# Mutating a nanobody against ribosomal protein bS6

Target, small ribosomal subunit protein bS6 from Chloroflexota: MSKNRIYELTVLIHPQLEEDARKQLVEQITKMVSVGEGADEQIAVTHWGSRSMAYEIKNSREAYYVYFEGPMDGSKIREVERQFTYNDDILRYLFVRKED

Starting nanobody (VHH), numbered sequentially along the chain: QVQLVESGGGLVQAGGSLRLSCAASGLIFSINAIGWFRQAPGKEREFVAAIVLGVTLSYADSVKGRFTISRDNSKNTQYLQMNSLKPEDTAVYYCAAVTSSRVSLRGDYDYWGQGTQVTVSS

Nothing here was measured: all structures and effects on binding are model predictions.

## 1. Mutant S30P+I31L+R106Y

Bearing S30P+I31L+R106Y, the binder was predicted to bind far less strongly than the starting design, which remained the reference. In that design, CDR1 residue S30 grazed target R92, the I31 backbone hydrogen-bonded to it, and CDR3 residue R106 formed a salt bridge with target E99. The mutant could not be placed reliably on the target. Proline restricts the backbone and tyrosine lacks arginine's charge, but no single mutation could be blamed.

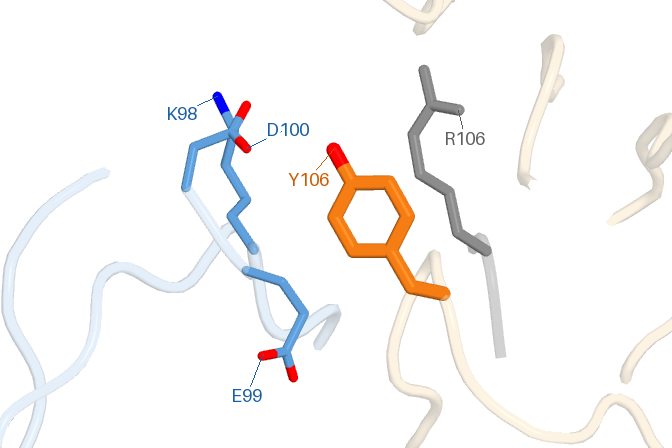
R106Y near target K98, E99 and D100, with the old side chain gray, the new one orange and target residues blue. Each close-up shows one of several predicted models, with close polar atoms joined by dashes; the text follows the consensus of the predictions, so the two can differ.

## 2. Mutant L105Y

L105Y sent predicted affinity down and was dropped. Leucine at this CDR3 position had packed against V96 on a target strand. A larger, more rigid tyrosine may suit that spot poorly, although the modelled complex was too uncertain to show how.

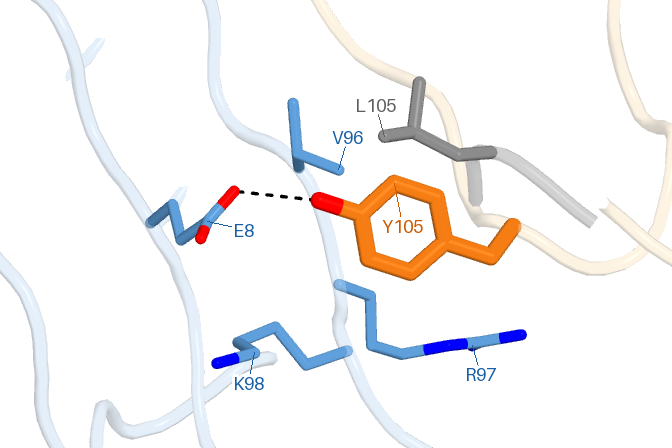
L105Y near target E8, V96, R97 and K98.

## 3. Mutant N32H+T56L+S104L

For N32H+T56L+S104L, the computed verdict was destabilizing for binding, so the reference stood. Binder N32 had hydrogen-bonded to target R92 and rested on L94, binder T56 had packed against target W48, and binder S104 had only brushed target R97. All three replacements were bulkier, but without a dependable binding geometry the cause stayed unresolved.

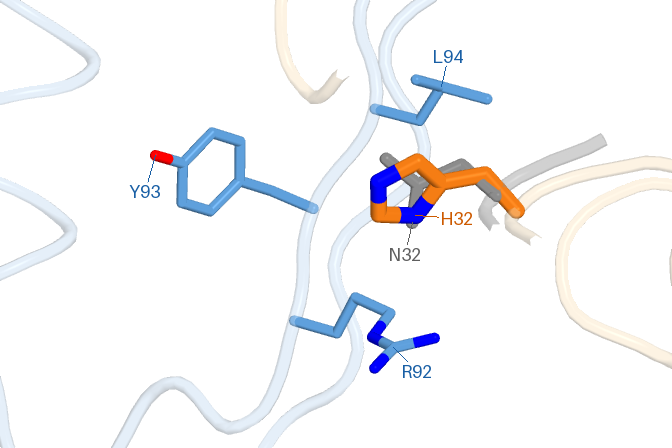
N32H near target R92, Y93 and L94.

## 4. Mutant V55G+S101T

V55G+S101T showed no real departure from the reference in predicted affinity and was not kept. Glycine gave up the CDR2 valine's packing against target R51 and Y65. Nearby, the binder's G54 backbone gained a hydrogen bond to target R51, and binder L53 exchanged target T10 for L12, perhaps compensating. In CDR3, threonine preserved serine's hydrogen bond to target E81, packing on Y93 and backbone pairing with F95.

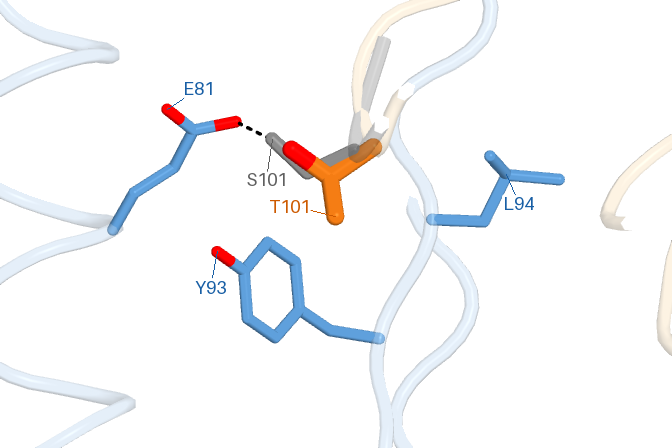
S101T near target E81, Y93 and L94.

## 5. Mutant R102V

The R102V mutant, set against the reference, was a stronger predicted binder and replaced it. The CDR3 arginine had packed against target I77, E81 and F95 and formed a salt bridge with E81, but it also sat close to the positively charged target R78. Valine packed against target I77, F95 and R97. Removing the repulsion while keeping nonpolar contact plausibly outweighed the lost salt bridge.

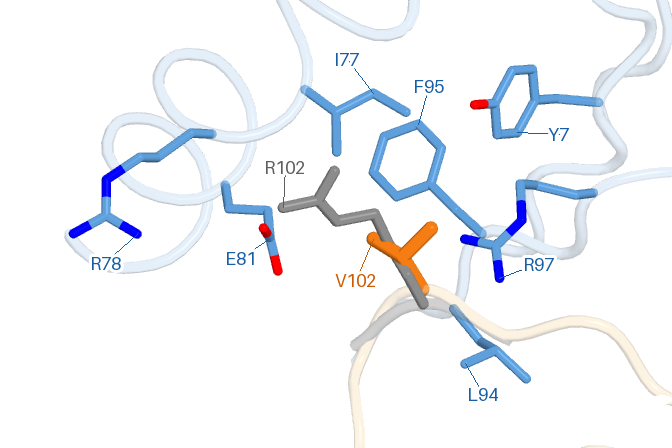
R102V near target I77, R78, E81, F95 and R97.

## 6. Mutant S58K+S101T

S58K+S101T brought a gain in predicted affinity, and both mutations joined R102V in the reference. CDR2 residue S58 had made no lasting contact, whereas the long, positive lysine reached target E8 to form a salt bridge. Binder T101 again reproduced serine's contacts with target E81, Y93 and F95. The new charge pair was the likelier explanation, though neither mutation was tested alone.

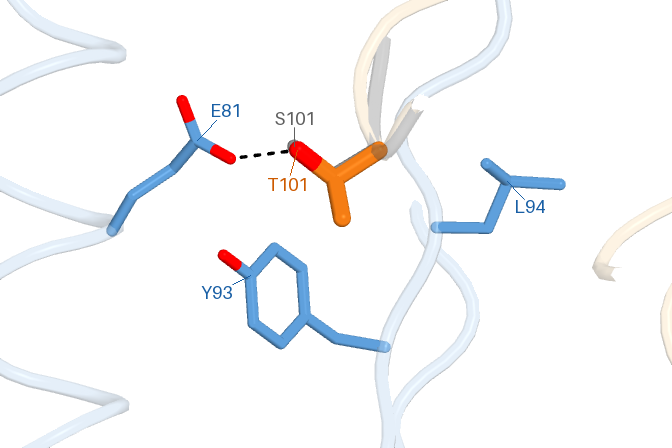
S101T near target E81, Y93 and L94.

## 7. Mutant L53M

Bearing L53M, the binder was expected to bind with about the same strength, so leucine stayed. This CDR2 residue lay across target T10, R92 and L94. Methionine kept all three contacts and added target Y93, suggesting that either nonpolar side chain could cover this stretch of sheet.

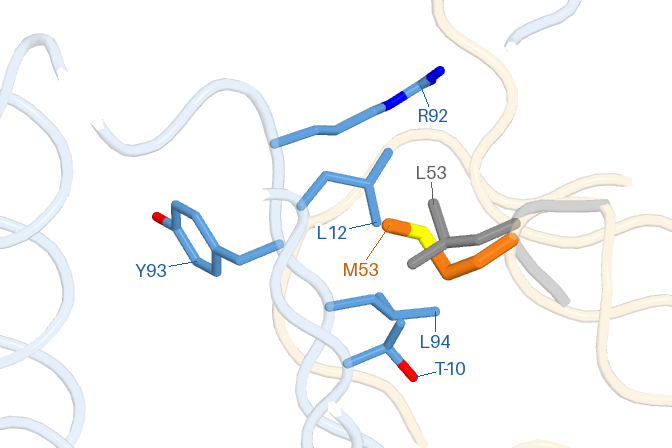
L53M near target T10, L12, R92, Y93 and L94.

## 8. Mutant F29G

F29G left predicted affinity essentially flat and was not adopted. Removing the CDR1 ring ended its packing against target Y55, and binder V102 lost contact with target I77. The backbone hydrogen bond to target R92, which needs no side chain, survived. The aromatic contact therefore appeared dispensable.

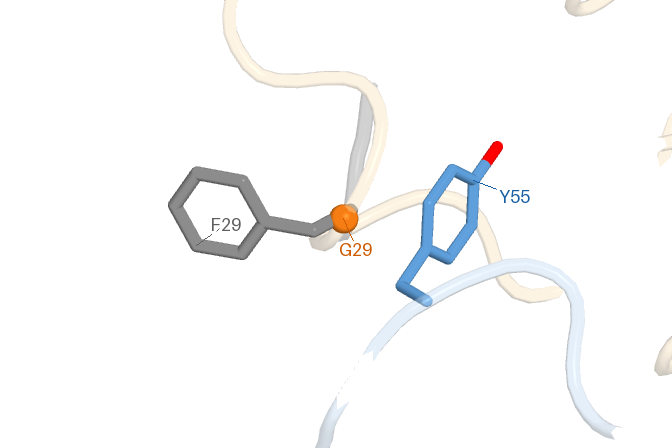
F29G near target Y55.

## 9. Mutant L105Y

L105Y, now tried on the updated reference, was computed to be strongly destabilizing for binding and was discarded. Tyrosine still packed against target V96, as leucine had. Elsewhere, the binder's F29 backbone gained a hydrogen bond to target Y55, and binder V102 lost target I77. These small shifts did not explain so large a drop, but both backgrounds favored leucine.

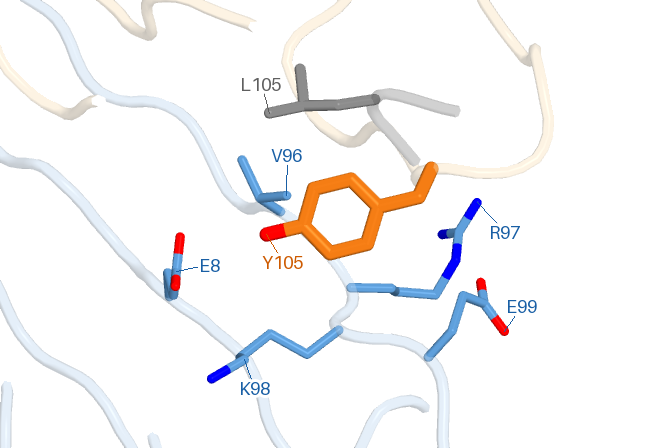
L105Y near target E8, V96, R97, K98 and E99.

## 10. Mutant V103E

V103E showed a steep decline from the reference in predicted affinity and was set aside. The CDR3 valine had packed against target L94 and V96 while its backbone paired with F95 and R97, like an added strand. Glutamate kept only the R97 backbone bond. Binder V102 picked up target L94 and V96, but binder T101 lost target E81, Y93 and F95. A charge on this nonpolar patch probably disrupted the strand pairing.

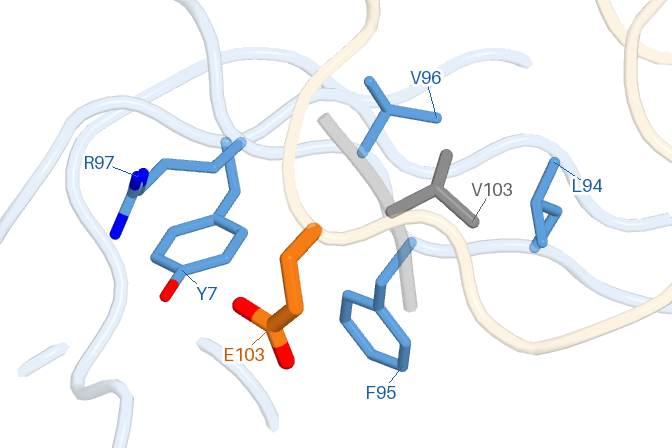
V103E near target Y7, L94, F95, V96 and R97.

## 11. Mutant F29L+I31M

The F29L+I31M mutant was a weaker predicted binder than the reference, which was retained. Both CDR1 positions kept their backbone hydrogen bonds to target R92. Binder L29 no longer packed against target Y55, and binder V102 lost target I77. Since F29G had shed the same contacts without a clear penalty, these losses did not account for the result.

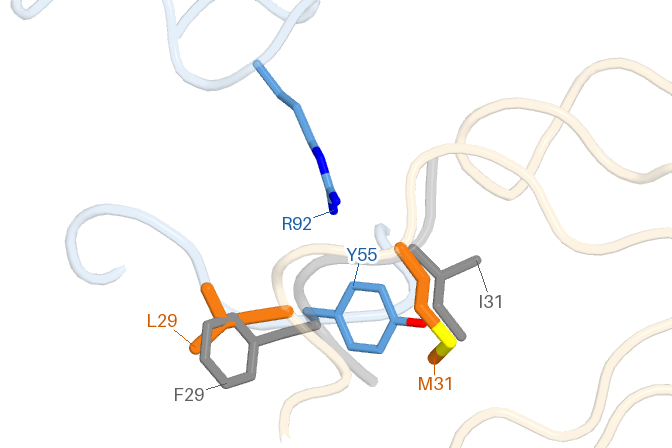
F29L+I31M near target Y55 and R92.

## 12. Mutant F29S+A33V+T99V

F29S+A33V+T99V yielded a gain in predicted affinity, and all three mutations entered the reference. Serine preserved phenylalanine's packing against target Y55 and backbone bond to R92. In CDR1, V33 just reached target L94, which alanine had not, while CDR3 position 99 stayed out of steady contact. Binder I31 and N32 lost their hydrogen bonds to target R92, and binder V102 lost target I77. The contacts offered no clear reason for the gain, and no mutation could be credited individually.

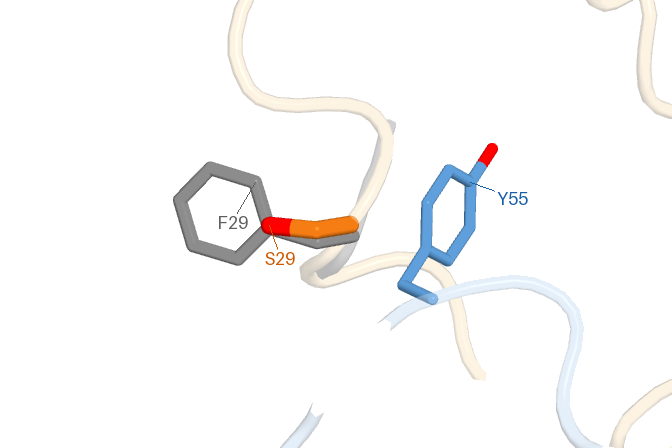
F29S near target Y55.

## 13. Mutant G54D

Bearing G54D, the binder had practically unchanged predicted strength, and glycine was kept. The CDR2 glycine had made no persistent contact, and aspartate only skimmed target A54, which offers no complementary charge. Binder I31 and N32 regained their hydrogen bonds to target R92 without evident benefit.

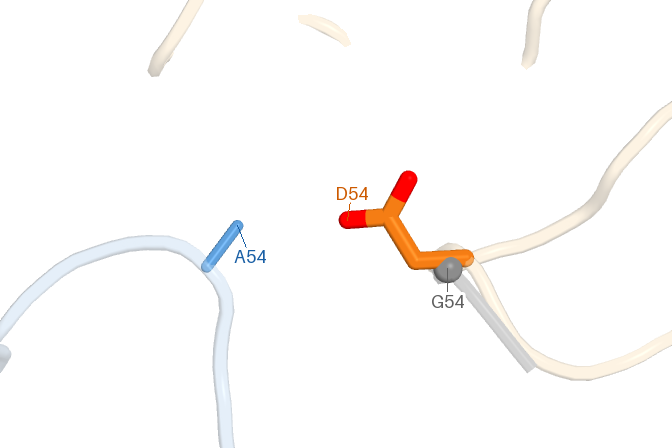
Binder mutation G54D near target A54.

## 14. Mutant I28F+S29R+S30E

With I28F+S29R+S30E, predicted affinity stayed roughly flat, as did the choice of reference. Phenylalanine lost the packing that binder I28 had made against target Y55. Binder R29 kept serine's contacts and added a backbone hydrogen bond to target Y55. Binder E30 made a backbone bond to target R92, which serine had merely grazed, and binder I31 and N32 also bonded to R92. CDR1 seemed to tolerate varied side chains here, perhaps because much of its contact ran through the backbone.

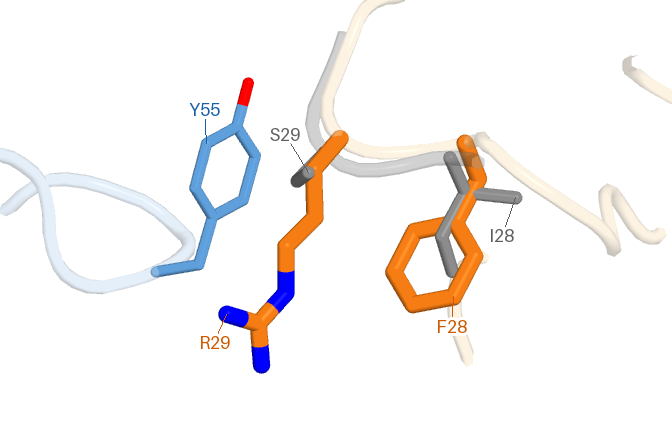
S29R and I28F near target Y55.

## 15. Mutant L57T

L57T was computed to be about neutral for binding and was not carried forward. Neither leucine nor the smaller, polar threonine steadily touched the target from this CDR2 position. Binder S30, I31 and N32 gained hydrogen bonds to target R92, while binder L53 stopped packing against it. Once more, extra bonds to R92 came with no clear advantage.

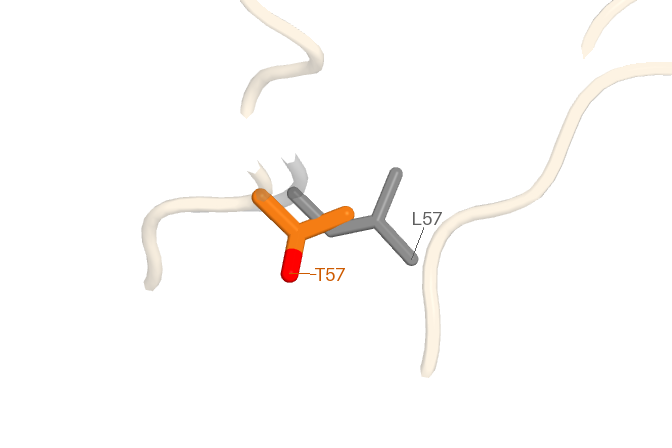
L57T, with no target residue close enough to be drawn.

## 16. Mutant V103E

V103E, repeated on the newer reference, again showed a sharp decline in predicted affinity and was dropped. This time glutamate hydrogen-bonded to target Y7 and formed a salt bridge with R97, keeping the R97 backbone bond, and binder N32 regained its bond to target R92. However, valine's packing against target L94 and V96 and its backbone pairing with F95 disappeared. Binder T101 lost target Y93 and F95, and binder V102 also lost F95. The new polar contacts apparently could not replace the packing and strand pairing.

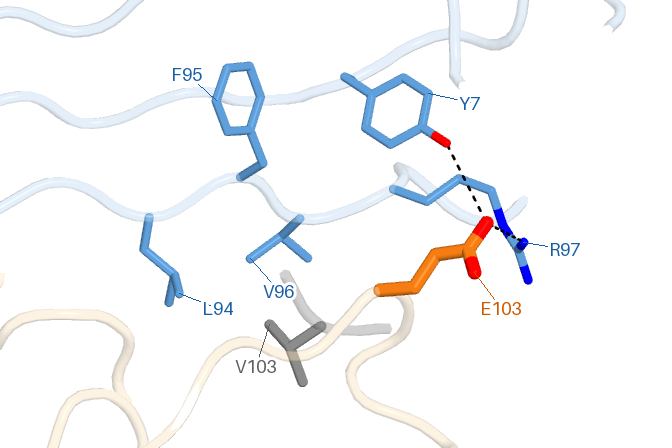
V103E near target Y7, L94, F95, V96 and R97.

## 17. Mutant V98L

The V98L mutant, compared with the reference, was a stronger predicted binder and took its place. Neither side chain at this CDR3 position made steady contact with the target, so the contacts left the gain unexplained. The larger leucine may have helped support the loop from within the binder.

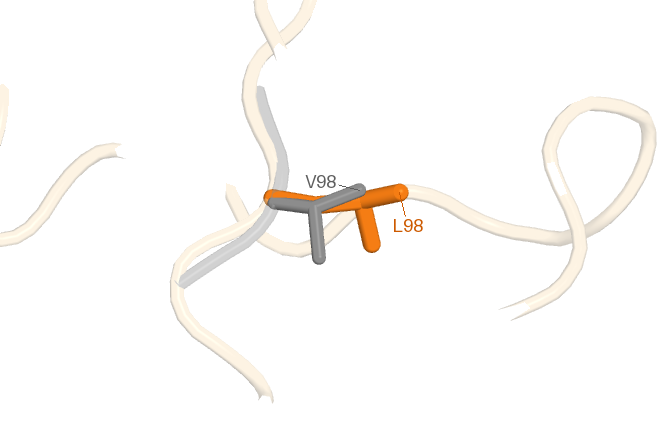
V98L, with no target residue close enough to be drawn.

## The resulting design

The best design carried F29S+A33V+S58K+V98L+T99V+S101T+R102V. It was predicted to bind far better than the starting nanobody, with a confidently modelled interface.

Final sequence: QVQLVESGGGLVQAGGSLRLSCAASGLISSINVIGWFRQAPGKEREFVAAIVLGVTLKYADSVKGRFTISRDNSKNTQYLQMNSLKPEDTAVYYCAALVSTVVSLRGDYDYWGQGTQVTVSS

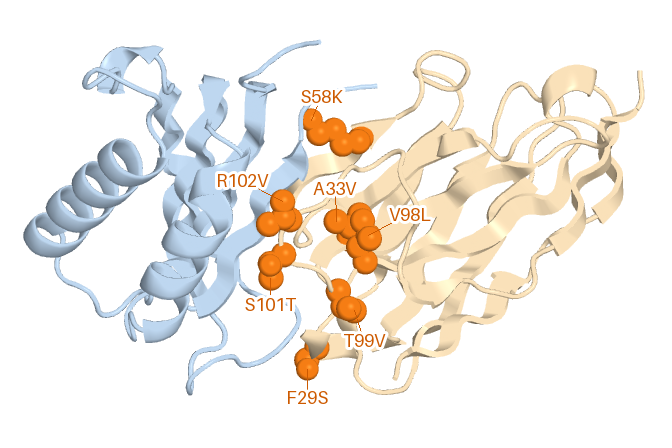
The whole final complex, with the target pale blue, the binder pale orange and side chains that differ from the start shown as orange spheres.

## What the predictions favor against bS6

The predictions favored a CDR3 that paired its backbone with target F95 and R97 through binder positions 101 and 103. Position 101 suited a small hydroxyl side chain, serine or threonine, bonding to target E81. Nonpolar residues suited the rest of this stretch: valine at 102 against target F95, valine at 103 against L94 and V96, and leucine at 105 against V96.

In CDR2, the models accepted leucine or methionine at 53 over target T10, R92 and L94, and the best design had lysine at 58 paired with target E8. CDR1 met target Y55 and R92 largely through backbone bonds and needed no aromatic ring at 29. Leucine was preferred to valine at binder position 98, despite making no steady target contact.

The predictions argued against glutamate at binder position 103, tyrosine at 105, and arginine at 102 beside target R78. They also gave no reason to pursue salt bridges or extra hydrogen bonds at the expense of nonpolar packing along the target's L94–R97 strand.